# Editing a nanobody against a bacterial DUF3969 protein

The target is a bacterial protein of the DUF3969 family, or possibly one domain of it. The site is a mostly helical surface that mixes acidic side chains with hydrophobic patches, and the binder is a 115-residue nanobody.

Target sequence: MKISINADDLDQFKFFLNTLLLGGVTALLQKKANIDDIEYLMFGPKSIELLKLIPVEPVYSDLIHQGTEIEDIASLLPGELNNYLESLQEAILHNYQSISLSKQDPVKITLFFDKTEYLVK

Starting nanobody: QVQLQESGGGLVQAGGSLRLSCAVSGIISDKYSIYWYRQAPGKQRELVAIITWNGITLYADSAKGRFTISRDNTKNTVYLQMDNLKPEDTAVYYCNAKLLYRRYWGQGTQVTVSS

Predicted starting complex, target first:
Amino acid sequence: MKISINADDLDQFKFFLNTLLLGGVTALLQKKANIDDIEYLMFGPKSIELLKLIPVEPVYSDLIHQGTEIEDIASLLPGELNNYLESLQEAILHNYQSISLSKQDPVKITLFFDKTEYLVK
Amino acid sequence: QVQLQESGGGLVQAGGSLRLSCAVSGIISDKYSIYWYRQAPGKQRELVAIITWNGITLYADSAKGRFTISRDNTKNTVYLQMDNLKPEDTAVYYCNAKLLYRRYWGQGTQVTVSS
Repeated sequence: MKISINADDLDQFKFFLNTLLLGGVTALLQKKANIDDIEYLMFGPKSIELLKLIPVEPVYSDLIHQGTEIEDIASLLPGELNNYLESLQEAILHNYQSISLSKQDPVKITLFFDKTEYLVK
Repeated sequence: QVQLQESGGGLVQAGGSLRLSCAVSGIISDKYSIYWYRQAPGKQRELVAIITWNGITLYADSAKGRFTISRDNTKNTVYLQMDNLKPEDTAVYYCNAKLLYRRYWGQGTQVTVSS
């Protein structure tokens, strides 16, 4: 199964990415998702390299890079994990201030399954 | 080639202070985190403090309030300031640099706290 996402512009892409990061970090804070699953989904080195090819602010790839520390902190300093996740969540929430969505063109996200998909980038 | 060199260890009286240094060379990126570990004789290695590449500092409970980790990127050096030292702080202290998923280790420096 393949899911594809089509965002019309950079601000819609940033809104989607920031919201996805917020969901991941919040799920970890609420202990509703496994660290390994969230790190595999969004906090890998491939995610950092892909974002370097997209003309968005470095803060987005930096957040993903900060996320790569989560497993080490959880295993080695478990008493610090919630504070670390809260600092990530606060940084993600702050990023919404720099995202400008059109009031007349709401975020459009199209999900495709691999059997019926056409990709537009 | 990546190299880490610890220094600043030694013998100190209980209640005293030491400042450990971890000099990092051979890493092109400044986006590496430093983990300070220690290992006392007959004990497992334990983490003491982390400073992330973007400056977030994290401490083990045994270190909070007494130890301070800091970095100077112009010198590619991370410091562990250890105050109010206790005999149970006696250990070999190691720095470990993490660049994404790669890790590099120093040789260790001995800290001995006499009572």

Residues are numbered sequentially along each chain, not by an antibody scheme. Every structure and every effect on binding here is computed, not measured.

At the start, the binder's Ser33, Tyr35, Lys98 and Arg103 make polar contacts with the target's acidic pair, Glu69 and Asp72. CDR2 lies against the target's His65, Gln66 and Tyr84, while CDR3 reaches its Pro45. Each variant edits the current lead, the best design so far.

1. Relative to the starting design, Y101W in CDR3 is predicted to strengthen the interaction. The tyrosine hydrogen-bonds to the backbone of the target's Phe43 and rests against Pro45 and Thr68. Tryptophan gives up the bond but keeps that packing and adds Gly44, suggesting that this patch rewards a broader ring. This variant becomes the current lead.

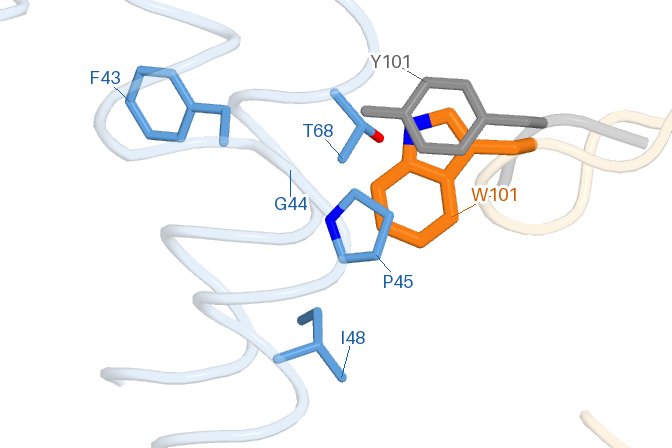
Y101W near the target's Phe43, Gly44, Pro45 and Thr68, with the old side chain gray, the new one orange and target residues blue. In every panel, a dashed line is a polar contact in that particular model; only those that persist from model to model count as bonds in the text.

2. The variant combining S33R, Y59K, K98L and R103N probably binds far worse. It has no reliable modelled pose, so its contacts are unknown. The edits replace Ser33, which hydrogen-bonds to the target's Glu69, and both Lys98 and Arg103, which form salt bridges with the acidic pair. Tyr59 only grazes the target. Disrupting that polar network is a plausible cause, but no single edit can be blamed.

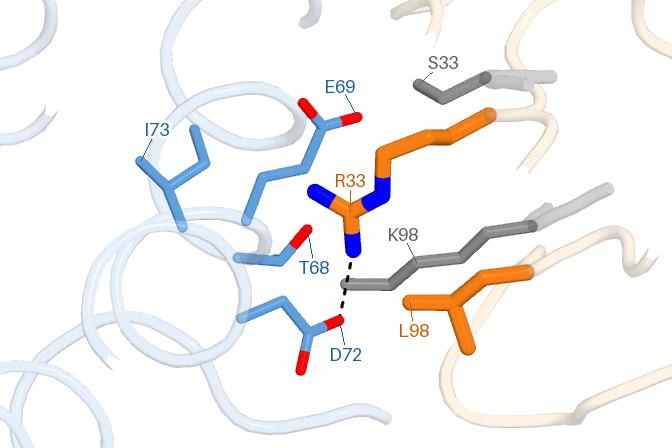
S33R and K98L beside the target's Thr68, Glu69, Asp72 and Ile73.

3. With Y35W in CDR1, the binder likely ranks far below the current lead. Tryptophan still lies against the target's Glu69 and Asp72, but tyrosine's hydrogen bonds to both disappear, as does its contact with Leu76. CDR2 also loses packing against the target's Gln66, so the larger ring may be pushing its neighbours out of place.

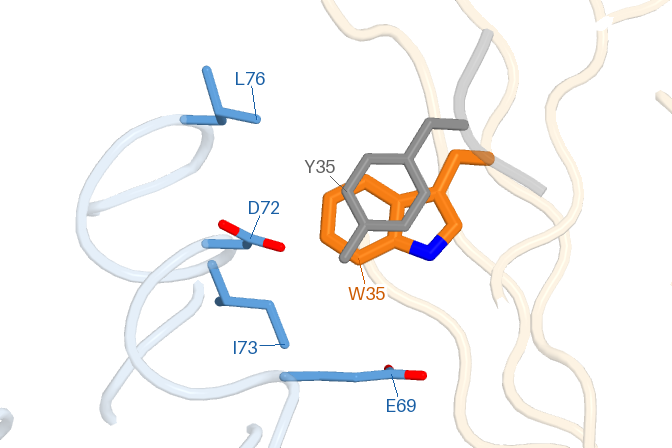
Y35W beside the target's Glu69, Asp72 and Leu76.

4. With W53P installed in CDR2, the binder is expected to be inferior. Tryptophan covers the target's Asp62, His65 and Gln66, whereas proline makes no lasting contact. Packing gained elsewhere apparently cannot replace that large surface.

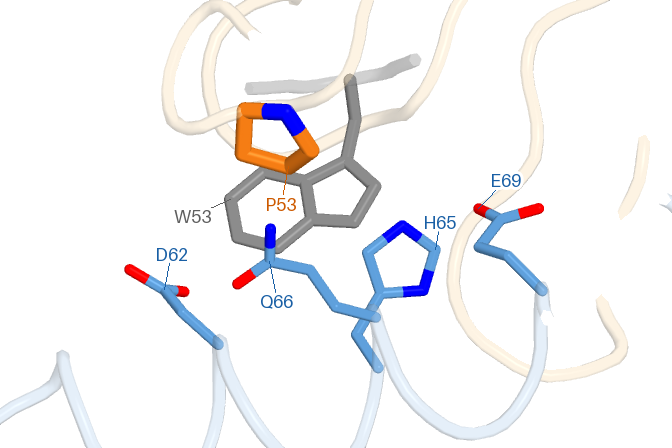
W53P beside the target's Asp62, His65 and Gln66.

5. Should the binder carry T52Q, W53P and I56T in CDR2 together with L100V in CDR3, its predicted affinity rises. Where threonine only brushes the target's Tyr84, the longer Gln52 hydrogen-bonds to Gln66, Glu69 and Tyr84. Pro53 now rests on the target's His65, Thr56 gives up isoleucine's packing on Tyr84, and position 100 shifts from His65 to Pro45. The glutamine's bonds are an attractive explanation, though no edit can take sole credit. Proline, harmful alone, is accommodated in this company, and all four edits pass into the current lead.

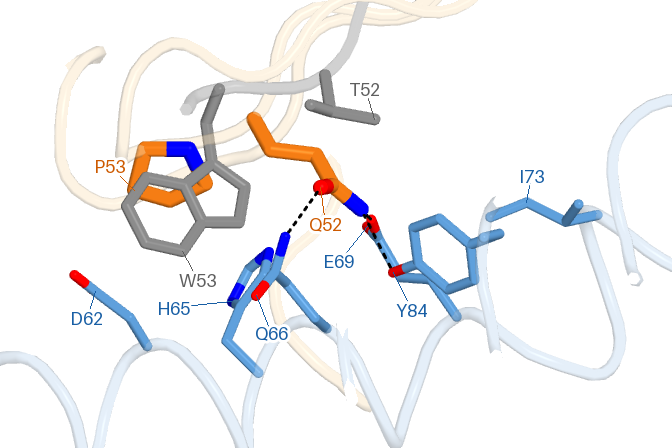
T52Q and W53P near the target's His65, Gln66, Glu69 and Tyr84.

6. Relative to the current lead, Y32F in CDR1 leaves the modelled interaction about as strong. Tyrosine has no consistent target contact and phenylalanine only skims His65, so the hydroxyl seems to contribute little. The edit is not kept.

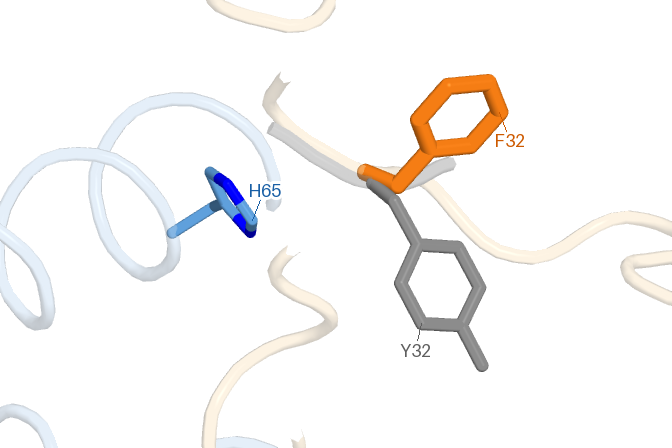
Y32F near the target's His65.

7. The S29D variant, also in CDR1, probably binds about equally well. Serine has no stable contact, and aspartate just reaches the target's Lys52. The binder's Asp30 and Lys31 gain salt bridges with the target's Lys52 and Asp62, respectively, while its Lys98 loses those with the acidic pair. These changes may cancel, and the lead stands.

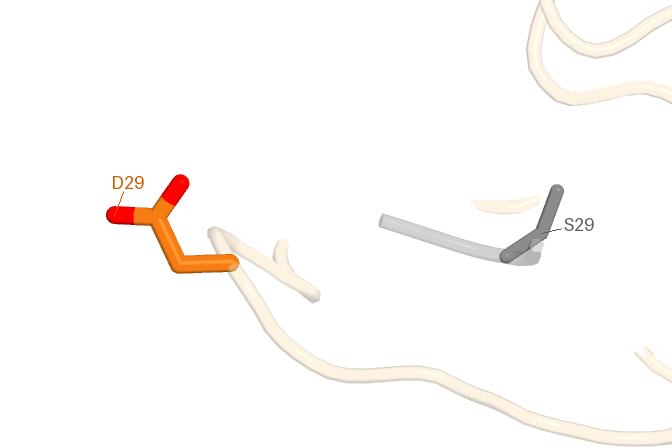
S29D, with the old binder laid onto the new pose and no target residue close enough to draw.

8. With N54H in CDR2, the binder likely ranks below the current lead. Histidine keeps asparagine's packing on the target's Asp62 and adds a hydrogen bond to it. However, the binder's Tyr35 and Lys98 both lose polar contacts with Glu69. The bulkier ring may buy its local bond at the expense of the overall fit.

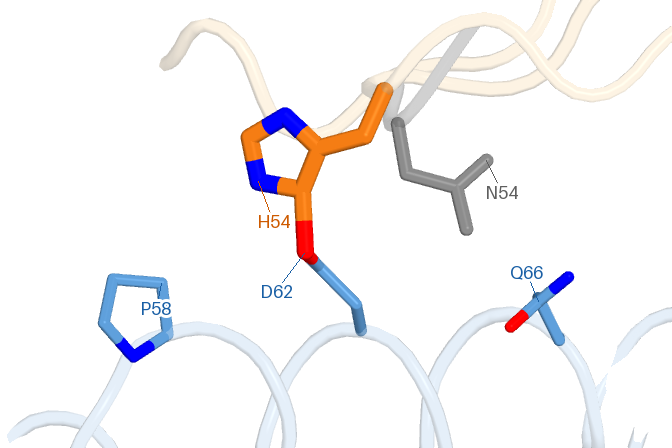
N54H beside the target's Asp62 and Gln66.

9. With L99F installed in CDR3, the binder is predicted to be equivalent. Leucine scarcely meets the target's His65, while phenylalanine settles against Ile48. That hydrophobic pairing brings no net gain, and the binder's Tyr35 loses its hydrogen bond to Glu69. Leucine stays.

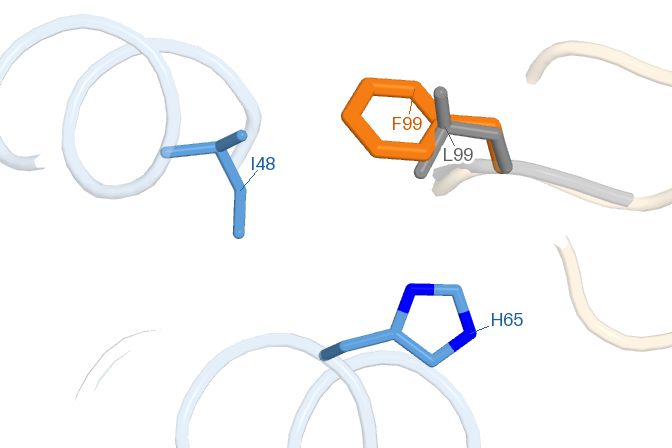
L99F near the target's Ile48 and His65.

10. Should the binder carry Y35F, its computed affinity holds roughly steady. Removing the hydroxyl eliminates hydrogen bonds to the target's Glu69 and Asp72, yet the ring still packs against Glu69. This suggests that tryptophan's problem in variant 3 is its bulk more than the missing bonds. The lead keeps tyrosine.

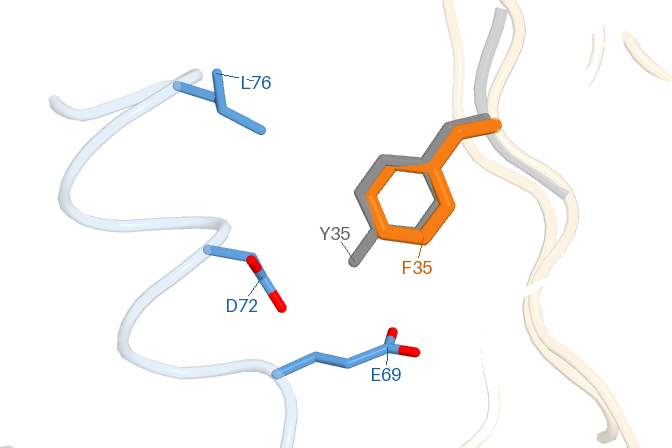
Y35F beside the target's Glu69, Asp72 and Leu76.

11. Relative to the current lead, S33H in CDR1 makes the predicted interaction much weaker. Serine hydrogen-bonds to the target's His65 and Glu69, and with histidine there is no dependable pose to inspect. The space probably suits only a small side chain, which would also fit the result with arginine among the edits of variant 2.

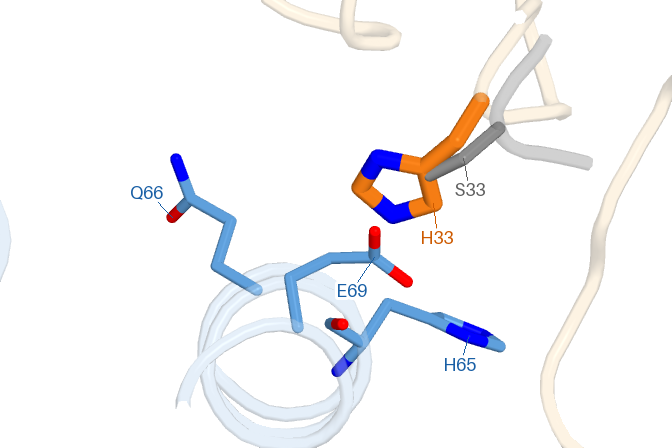
S33H beside the target's His65, Gln66 and Glu69.

12. The V100A variant probably binds about as well as the current lead. Valine packs against the target's Pro45, while alanine makes only glancing contact with Ile48 and Thr68. That packing appears dispensable here, but with nothing gained overall, valine remains.

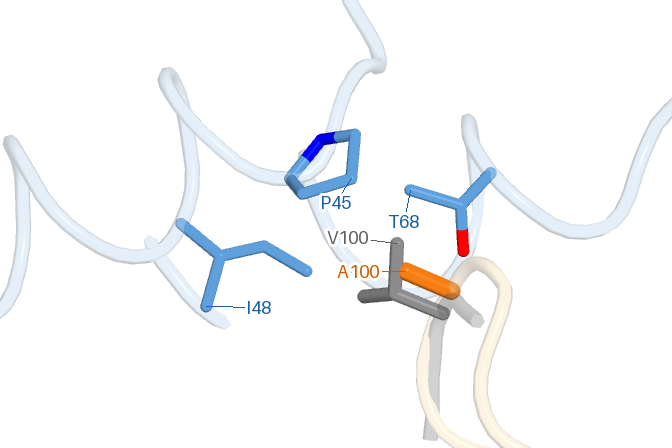
V100A near the target's Pro45, Ile48 and Thr68.

13. With T56P in CDR2, the binder likely ranks below the current lead. Both residues make only faint contact with the target's Gln66, so the contacts do not explain the drop. Proline might restrict the loop's backbone unfavorably.

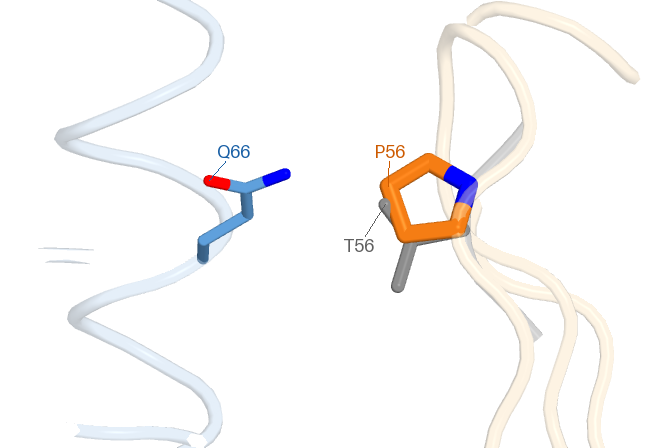
T56P near the target's Gln66.

14. With K31R installed in CDR1, the binder is expected to be superior. Lysine hardly reaches the target's His65, whereas arginine packs against the target's Lys52. Both partners are positive, so this is no salt bridge. The binder's Gln52 also gains packing on Gln66, and its Leu99 on Pro45 and Ile48, so the benefit may come from better seating across the site. This variant becomes the current lead.

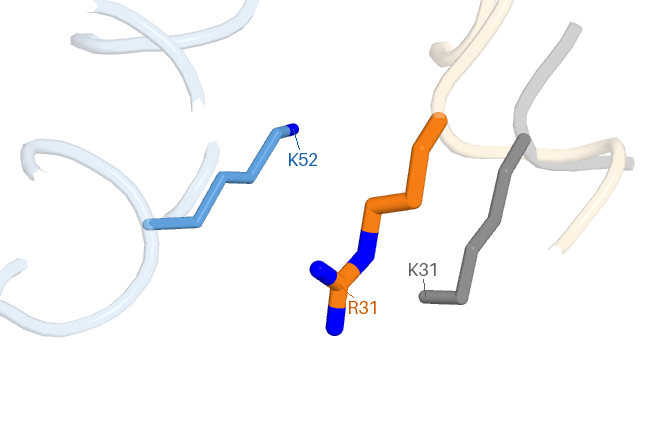
K31R beside the target's Lys52.

15. Should the binder carry L99E, its predicted affinity falls. Leucine now lies against the target's Pro45, Ile48 and Glu49, while glutamate holds no contact, and the binder's neighbouring Val100 loses packing too. A negative charge probably suits neither the hydrophobic patch nor nearby Glu49, consistent with phenylalanine being tolerated earlier.

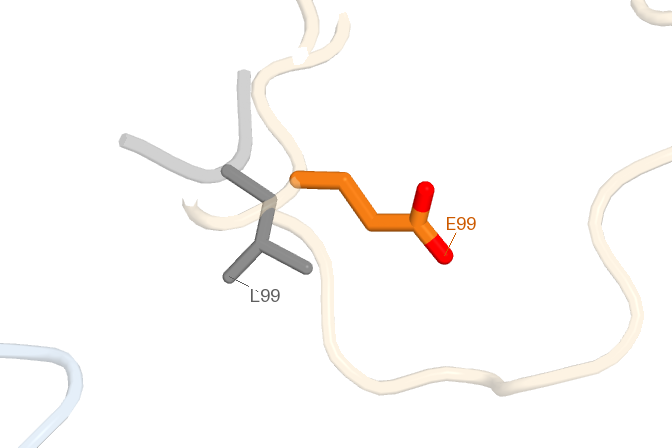
L99E, with the old binder laid onto the new pose and no target residue close enough to draw.

16. Relative to the current lead, Y35S greatly weakens the modelled interaction. Serine keeps a hydroxyl but loses all of tyrosine's contacts with the target's Glu69 and Asp72, and the binder's Leu99 comes away from Pro45 and Ile48. Together, the three edits at position 35 point to a space that needs a ring of about tyrosine's size.

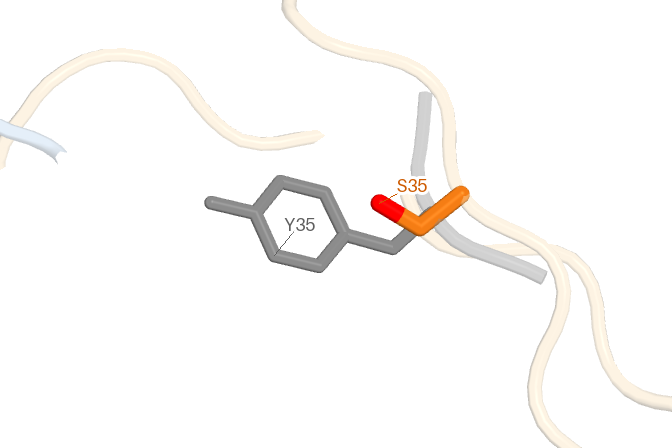
Y35S, with the old binder laid onto the new pose and no target residue close enough to draw.

The best design overall is variant 14, carrying K31R, T52Q, W53P, I56T, L100V and Y101W. It is predicted to bind far better than the starting nanobody, with a confidently modelled interface.

Final nanobody: QVQLQESGGGLVQAGGSLRLSCAVSGIISDRYSIYWYRQAPGKQRELVAIIQPNGTTLYADSAKGRFTISRDNTKNTVYLQMDNLKPEDTAVYYCNAKLVWRRYWGQGTQVTVSS

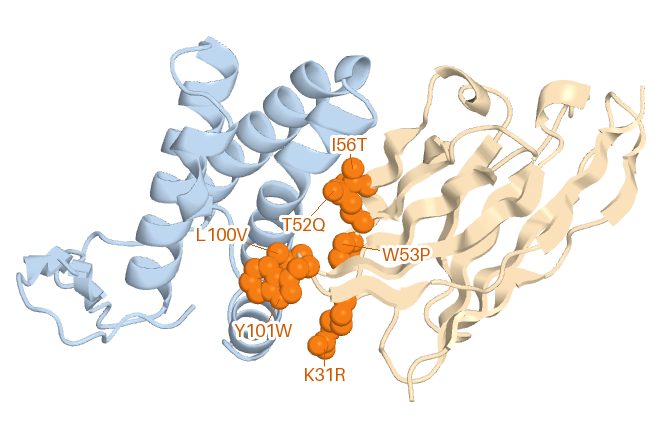
The final complex, with the target pale blue, the binder pale orange and side chains that differ from the start as orange spheres.

So what does this target want? Against its Glu69 and Asp72, the predictions favor a close fit: a small serine at binder position 33 and tyrosine or phenylalanine at 35. The binder's Lys98 supplies a complementary charge, although its salt bridges can lapse without a net penalty. In CDR2, they favor Gln52 bonding to the target's Gln66, Glu69 and Tyr84, as part of a set with Pro53, Thr56 and CDR3's Val100.

Around the target's Pro45 and Ile48, the predictions favor a hydrophobic side chain at binder position 99 and tryptophan at 101, with more latitude at 100. Arginine is preferred to lysine at 31. The binder's Leu47 and Leu58, never edited, cover the hydrophobic patch around the target's Leu77. The changes to avoid are bulk at 33, a much larger or smaller residue at 35, histidine at 54, proline at 56 or on its own at 53, and a negative charge at 99.